# Side-chain swaps in a minibinder against a DUF4911 protein

The target was a bacterial DUF4911 domain-containing protein.

Target sequence: MRAHCRYYRVDRRQIAFLRFILEAYDGLAMVETLDPQRGTVAVHIARGCLEDVGGILTDLRKTIHMEPSKAIDIGKLQVT

Starting binder sequence: QKYYGLKAKRVTRMAMRLLNAAKNGRKLGDIDYDPKGNLRLFVIVLSSFDDPDAKAAVAEIEEFLAQ

Backbone model:
């Protein structure tokens, strides 16, 4: 069973807020900080939770600066 | 501004955990630790909800930030 992964560049001062918000949802997603200086993060989304987490992330982009990134743009490739 | 994916009760609970940590001088994060900045972001989000607990949390957070 595979999790989904979405990549973002986030204002590095707001990475903690992103983590706090997702933590409030009990295991739907978790944030891996890939590069704290550049604000590069991977959001790991549990199987079956893509739509719910997508809605949360869309809402958060109204309040914090989050730019979707591709895995190749941050030096990471998705196998699937 | 209205949020469709965020849930008032869950966001409120997390905001109160952060407020309590900040009042006690404790960190909940390890990247650019700025608890007051995070609390201001929570105020923006919580203020969008029509929830009594969210409104009460905003009042408590704003009182803390004013000190």
């Amino acid at each position: 069973m595979r999790a989904h992964c979405r990549y973002y560049r986030v204002d590095r001062r707001q990475i903690a807020f992103l983590r706090f918000i997702l933590e409030a949802y009990d295991g739907l997603a978790m944030v891996e900080t890939l590069d704290p200086q550049r604000g590069t993060v991977a959001v790991h989304i549990a199987r079956g939770c893509l739509e719910d987490v997508g809605g949360i992330l869309t809402d958060l982009r109204k309040t914090i600066h989050m730019e979707p990134s591709k895995a190749i743009d941050i030096g990471k490739l998705q196998v699937t | 501004q209205k949020y469709y994916g965020l849930k008032a009760k869950r966001v409120t609970r997390m905001a109160m955990r952060l407020l309590n940590a900040a009042k006690n001088g404790r960190k909940l994060g390890d990247i650019d630790y700025d608890p007051k900045g995070n609390l201001r972001l929570f105020v923006i989000v919580l203020s969008s909800f029509d929830d009594p607990d969210a409104k009460a949390a905003v009042a408590e957070i704003e009182e803390f930030l004013a000190q």

All structures and binding effects described here, however plausible, were computed rather than measured.

## Helix 1 and the loop leading into it

The first mutant swapped M to Y at position 14, in the binder's first helix, where methionine had rested against target F20 and A24. Per the prediction, the swap appeared to compromise binding severely. Y14 kept only F20, the binder shifted, and its Y4 and G5 lost their backbone hydrogen bonds to target D59. A rigid ring probably could not fit where the flexible methionine had. The starting design remained the reference, the best so far and the basis for the next mutant.

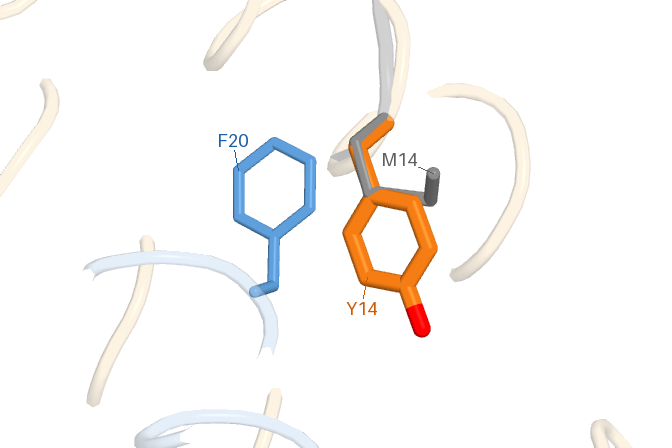
M to Y at position 14 beside target F20, with the old binder laid onto the new pose, the old side chain gray, the new one orange and the target residue blue. Throughout, dashed lines are the polar contacts of just the one model drawn; the text counts only contacts that most of the models share.

The next mutant combined L to N at position 6 with M to F at position 14. Binder L6, in the N-terminal loop, had lain against target Y25 and D59 and hydrogen-bonded to D59 through its backbone. Where these swaps were made, predicted affinity fell sharply. F14 still reached target F20 and A24, but the pose moved, and binder N6 and Y3 lost their hold. Losing leucine's nonpolar packing may have loosened the loop, though the ring at position 14 could share the blame.

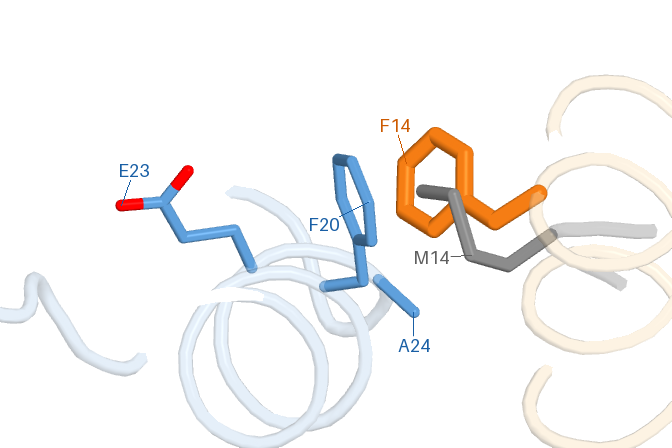
M to F at position 14, with target F20, E23 and A24.

R to H at position 13 changed a helix 1 residue that had no lasting contact with the target. Once histidine was introduced, the design became a weaker binder in the model. H13 made no steady contact either, while binder I31 gained target A16 and binder D32 stopped packing against target R12. These changes did not clearly explain the loss.

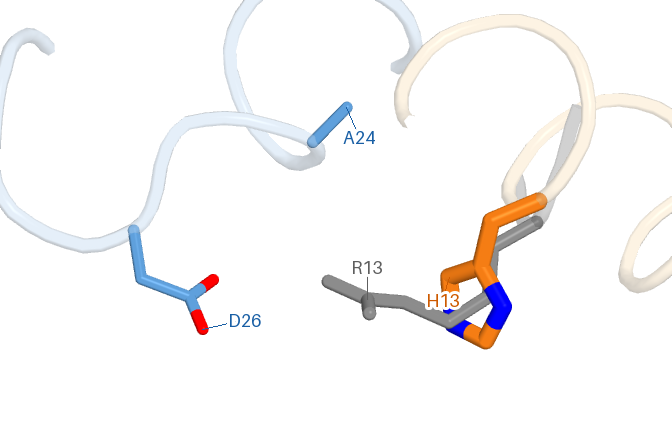
R to H at position 13, with target A24 and D26.

## The start of helix 2 and the helix 1 region

G to I at position 37 came with N to T at position 38, both in helix 2. G37 had made no steady contact, and N38 had only grazed target R13, A16, F17 and F20. By the calculation, the pair appeared to boost binding, and this mutant became the reference. T38 settled against target F17, while I37 merely brushed R13. Binder L6, I31 and Y33 gained target L60, F20 and A16, respectively, though the losses included binder D30's salt bridge to target R19. Threonine's methyl group may have suited this aromatic patch better than an amide.

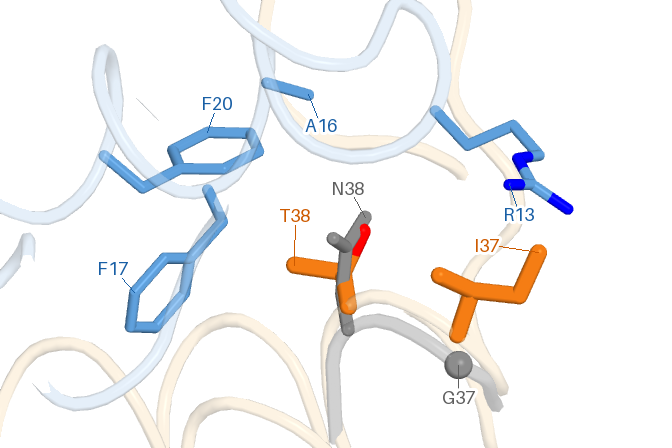
N to T at position 38 and G to I at position 37, with target R13, A16, F17 and F20.

L to K at position 6 was paired with M to A at position 14. In the reference, L6 had touched target D59 and L60, and M14 had covered target F20, E23 and A24. Where both swaps were made, modelled affinity dropped steeply. K6 found no stable partner, A14 hardly reached the target, and binder K7 lost its backbone hydrogen bond to target Y25. Both swaps removed nonpolar packing, so either could have been responsible.

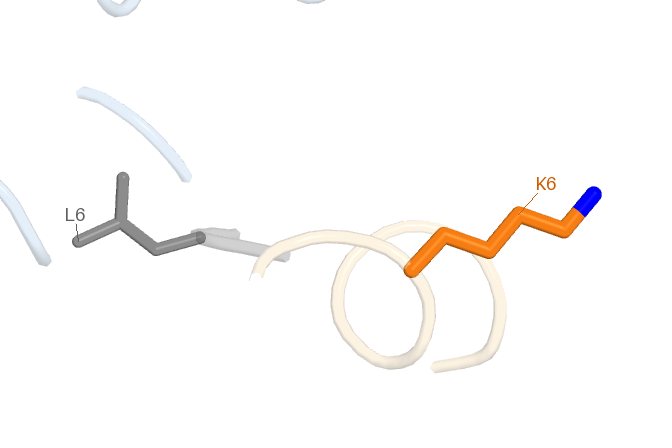
L to K at position 6, with the old binder laid onto the new pose and no target residue near enough to draw.

Another mutant carried M to R at position 16 and I to G at position 37. M16 had had no regular partner, and I37 had skimmed target R13. Once these were introduced, the binder was predicted to be neither tighter nor weaker, and the reference stood. Neither new residue engaged the target. Isoleucine thus looked dispensable, pointing to T38 as the likelier source of the earlier gain, unless R16 masked a loss.

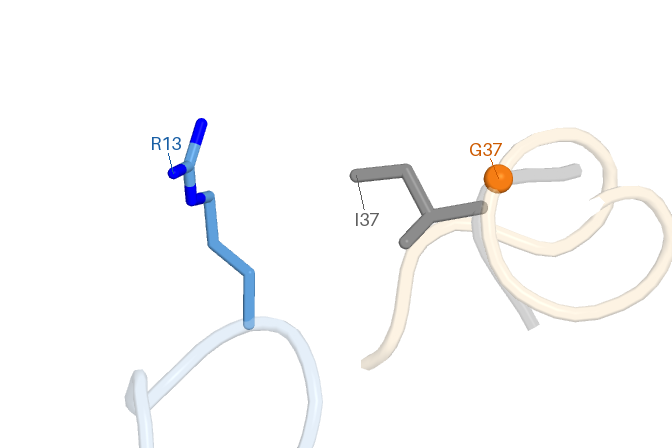
I to G at position 37, with target R13.

## Helix 2 and the N-terminal contacts

Y to S at position 3 was tested with V to P at position 45. Y3 had leaned on target D59 and K62, and V45, in helix 2, on target F17 and T63. Per the model, the swaps appeared to compromise binding badly. The binder adopted another pose, with S3 disengaged and P45 against target A24 and Y25. Proline may have distorted the helix, and serine lacked the ring's packing surface, but the effects were not separated.

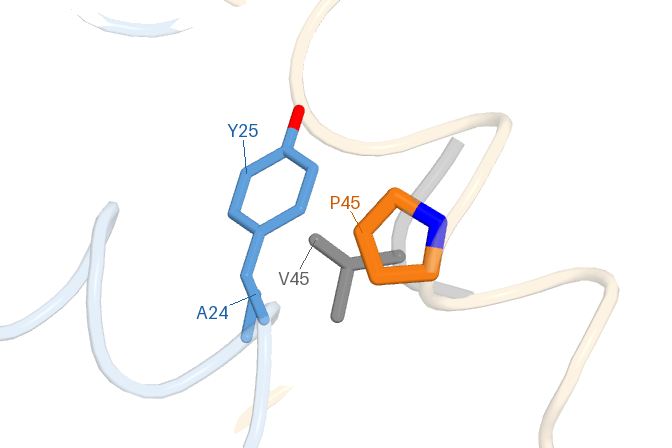
V to P at position 45 near target A24 and Y25, with the old binder laid onto the new pose.

F to Y at position 42 came with V to A at position 45. F42 had sat among target F17, F20 and I21, sharing F17 with binder V45. Where these swaps were made, computed affinity plunged. No reliable pose emerged, so new contacts could not be read. Burying a hydroxyl in a nonpolar patch and shrinking its neighbour were both plausible costs.

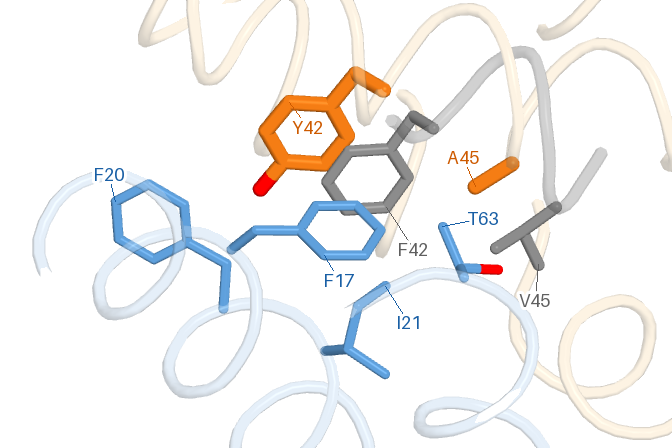
F to Y at position 42 and V to A at position 45, with target F17, F20, I21 and T63.

Next came R to N at position 10 and I to M at position 44. R10 had lain along target A24 and Y25, hydrogen-bonded to the A24 backbone and formed a salt bridge with D26, while I44 had touched target T63. With both introduced, predicted binding became neither tighter nor weaker, and neither swap was kept. N10 preserved the packing and hydrogen bond, and M44 still met T63. The lost salt bridge seemed expendable, although a regained hydrogen bond from binder Y3 to target T63 may have compensated.

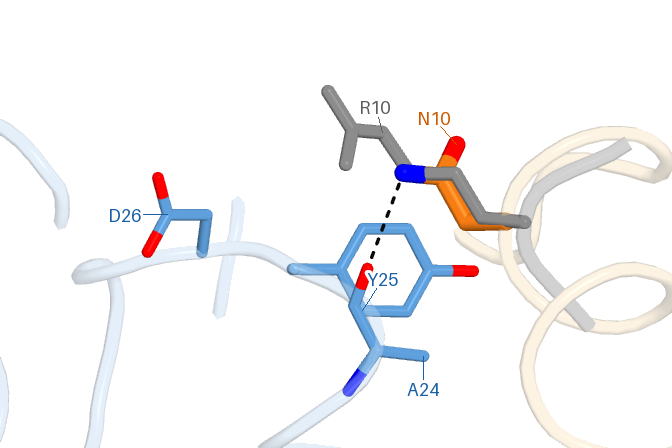
R to N at position 10, with target A24, Y25 and D26.

Y to P at position 4 was combined with L to Q at position 41. Y4 had touched target G55 and made a backbone hydrogen bond to D59, and L41 had contacted target Q14, F17 and I64. According to the prediction, the pair appeared to strengthen binding, and it was carried forward in the new reference. P4 only grazed the target and Q41 kept just F17, but binder Y3 hydrogen-bonded to target T63 and binder L6 moved from target L60 to I56. Proline might have stiffened the loop, or glutamine might have suited a partly exposed edge.

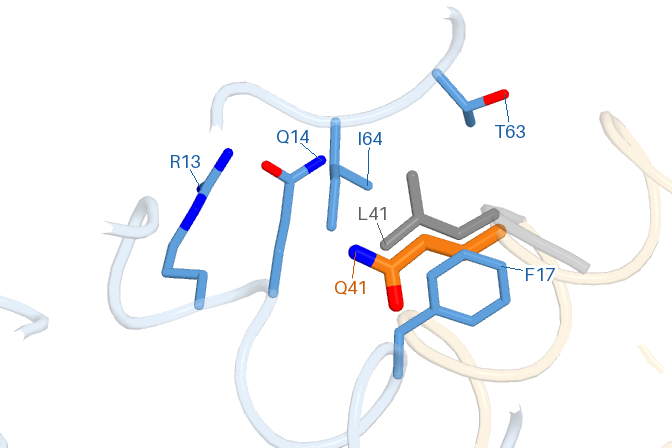
L to Q at position 41, with target R13, Q14, F17, T63 and I64.

## The N-terminal and connecting loops

Y to F at position 3 was joined by L to W at position 28, in the loop between the helices. Y3 had rested on target D59 and K62 and hydrogen-bonded to T63, and L28 had met target F20. Where these swaps were made, expected affinity fell a long way. The binder could not be placed with confidence. Tryptophan may have crowded F20, and the missing tyrosine hydroxyl could also have mattered.

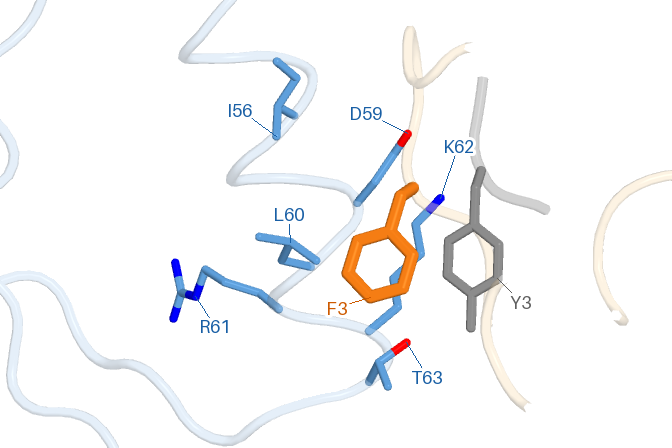
Y to F at position 3, with the mutant laid onto the earlier design's pose, near target residues including D59, K62 and T63.

P to N at position 4 replaced a residue in faint contact with target D59 and K62. Once asparagine was introduced, the modelled binder was about as tight as before, so the reference kept proline. N4 restored the backbone hydrogen bond to D59, to no evident benefit. The earlier gain therefore probably owed less to proline's stiffness than to removing tyrosine or adding Q41.

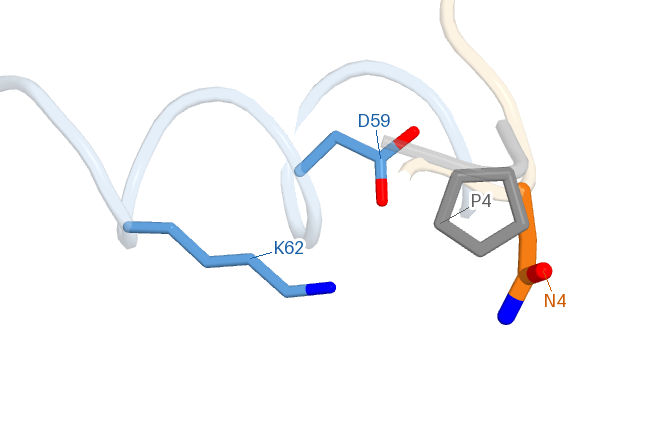
P to N at position 4, with target D59 and K62.

I to G at position 31 altered the connecting loop, where isoleucine had pressed against target A16, R19 and F20. Per the calculation, the swap appeared to boost binding, and the mutant became the reference. G31 made no steady contact, and binder Y3 lost its hydrogen bond to target T63, but binder R17 formed a salt bridge with target E23. A smaller, more flexible loop residue may have let helix 1 settle into that pairing.

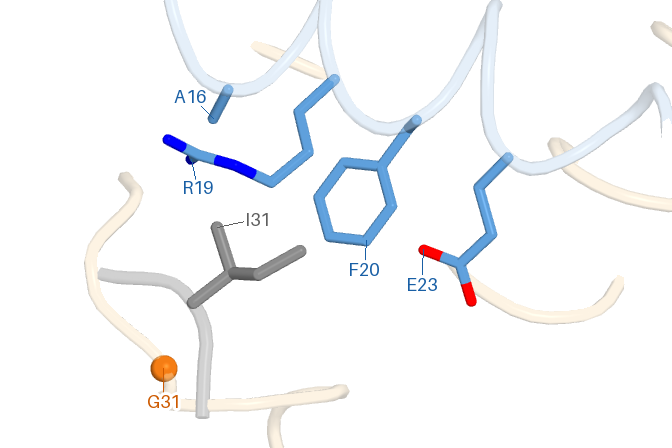
I to G at position 31, with target A16, R19, F20 and E23.

## Around target F20, T63 and Y25

L to Y at position 18 came with I to R at position 44. L18, in helix 1, had lain against target F20, and I44 had just reached target T63. Where the two swaps were made, predicted affinity dropped heavily. No trustworthy pose was available to explain why. Crowding at F20 was one possibility, and a long charged side chain beside the nonpolar face of helix 2 was another.

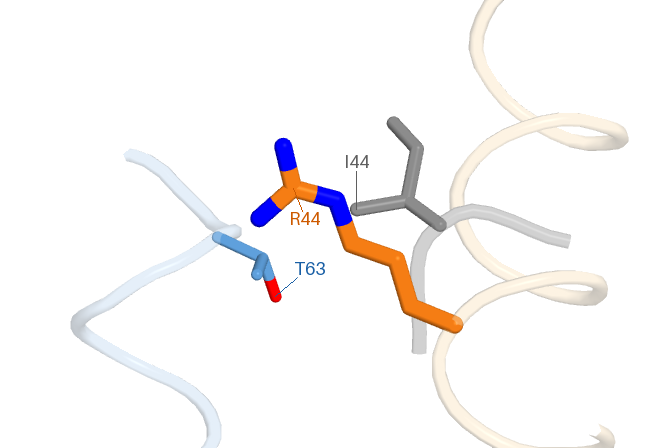
I to R at position 44, with target T63.

F to R at position 42 was paired with I to M at position 44, changing the ring that faced target F17, F20 and I21 and the light contact with T63. Once these were introduced, the design became a far weaker binder by prediction, and its pose was uncertain. Because M44 had been tolerated in an earlier mutant, the likelier cause was arginine's charge in the hydrophobic patch.

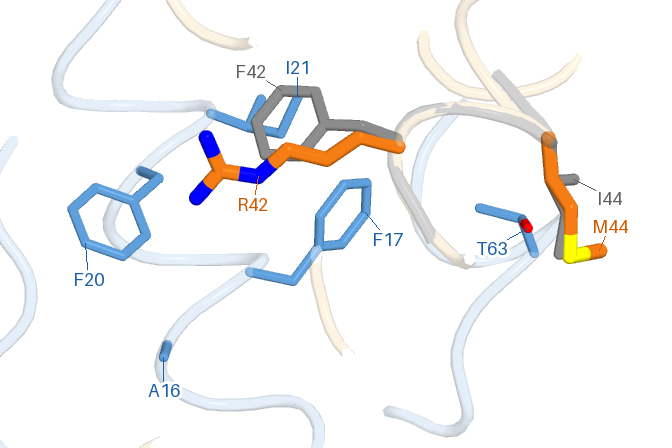
F to R at position 42 and I to M at position 44, with the mutant laid onto the earlier design's pose, near target A16, F17, F20, I21 and T63.

K to I at position 7 changed a loop residue that had rested on target Y25 and bonded to it through the backbone. Per the model, the swap appeared to compromise binding. I7 kept both interactions, but binder K2 lost its backbone hydrogen bond to target K62, and binder Y3 moved from target D59 and K62 to Y25 and D52. The branched side chain may have redirected the loop.

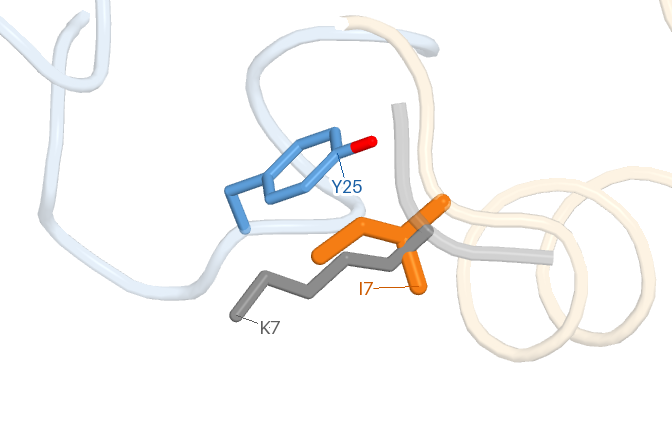
K to I at position 7, with target Y25.

## The whole interface

The best design was the reference carrying P4, G31, I37, T38 and Q41. It was predicted to bind far better than the start, with a confidently modelled interface.

Final binder sequence: QKYPGLKAKRVTRMAMRLLNAAKNGRKLGDGDYDPKITLRQFVIVLSSFDDPDAKAAVAEIEEFLAQ

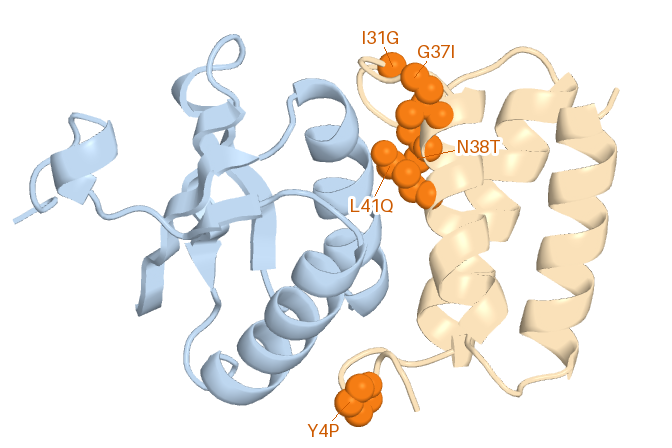
The final complex, with the target pale blue, the binder pale orange and side chains that differ from the start as orange spheres.

The predictions favored close-fitting nonpolar cover for target F17, F20, I21 and A24, supplied by binder V11, M14, L18, L28, Y33, F42 and V45. They also favored an N-terminal loop with an aromatic Y3, a nonpolar L6 and lysine over isoleucine at position 7, held by backbone hydrogen bonds to target Y25, D59 and K62. At the edges, they preferred glycine to isoleucine at binder position 31, with binder R17 paired to target E23, while binder positions 4, 10, 37 and 44 tolerated some change.

The predictions argued against rings or alanine at binder position 14, polar residues at 6 and 42, larger aromatics at 18 and 28, and proline or alanine at 45. Of those warnings, only tyrosine at position 14 rested on a single swap, and the rest were inferred from pairs.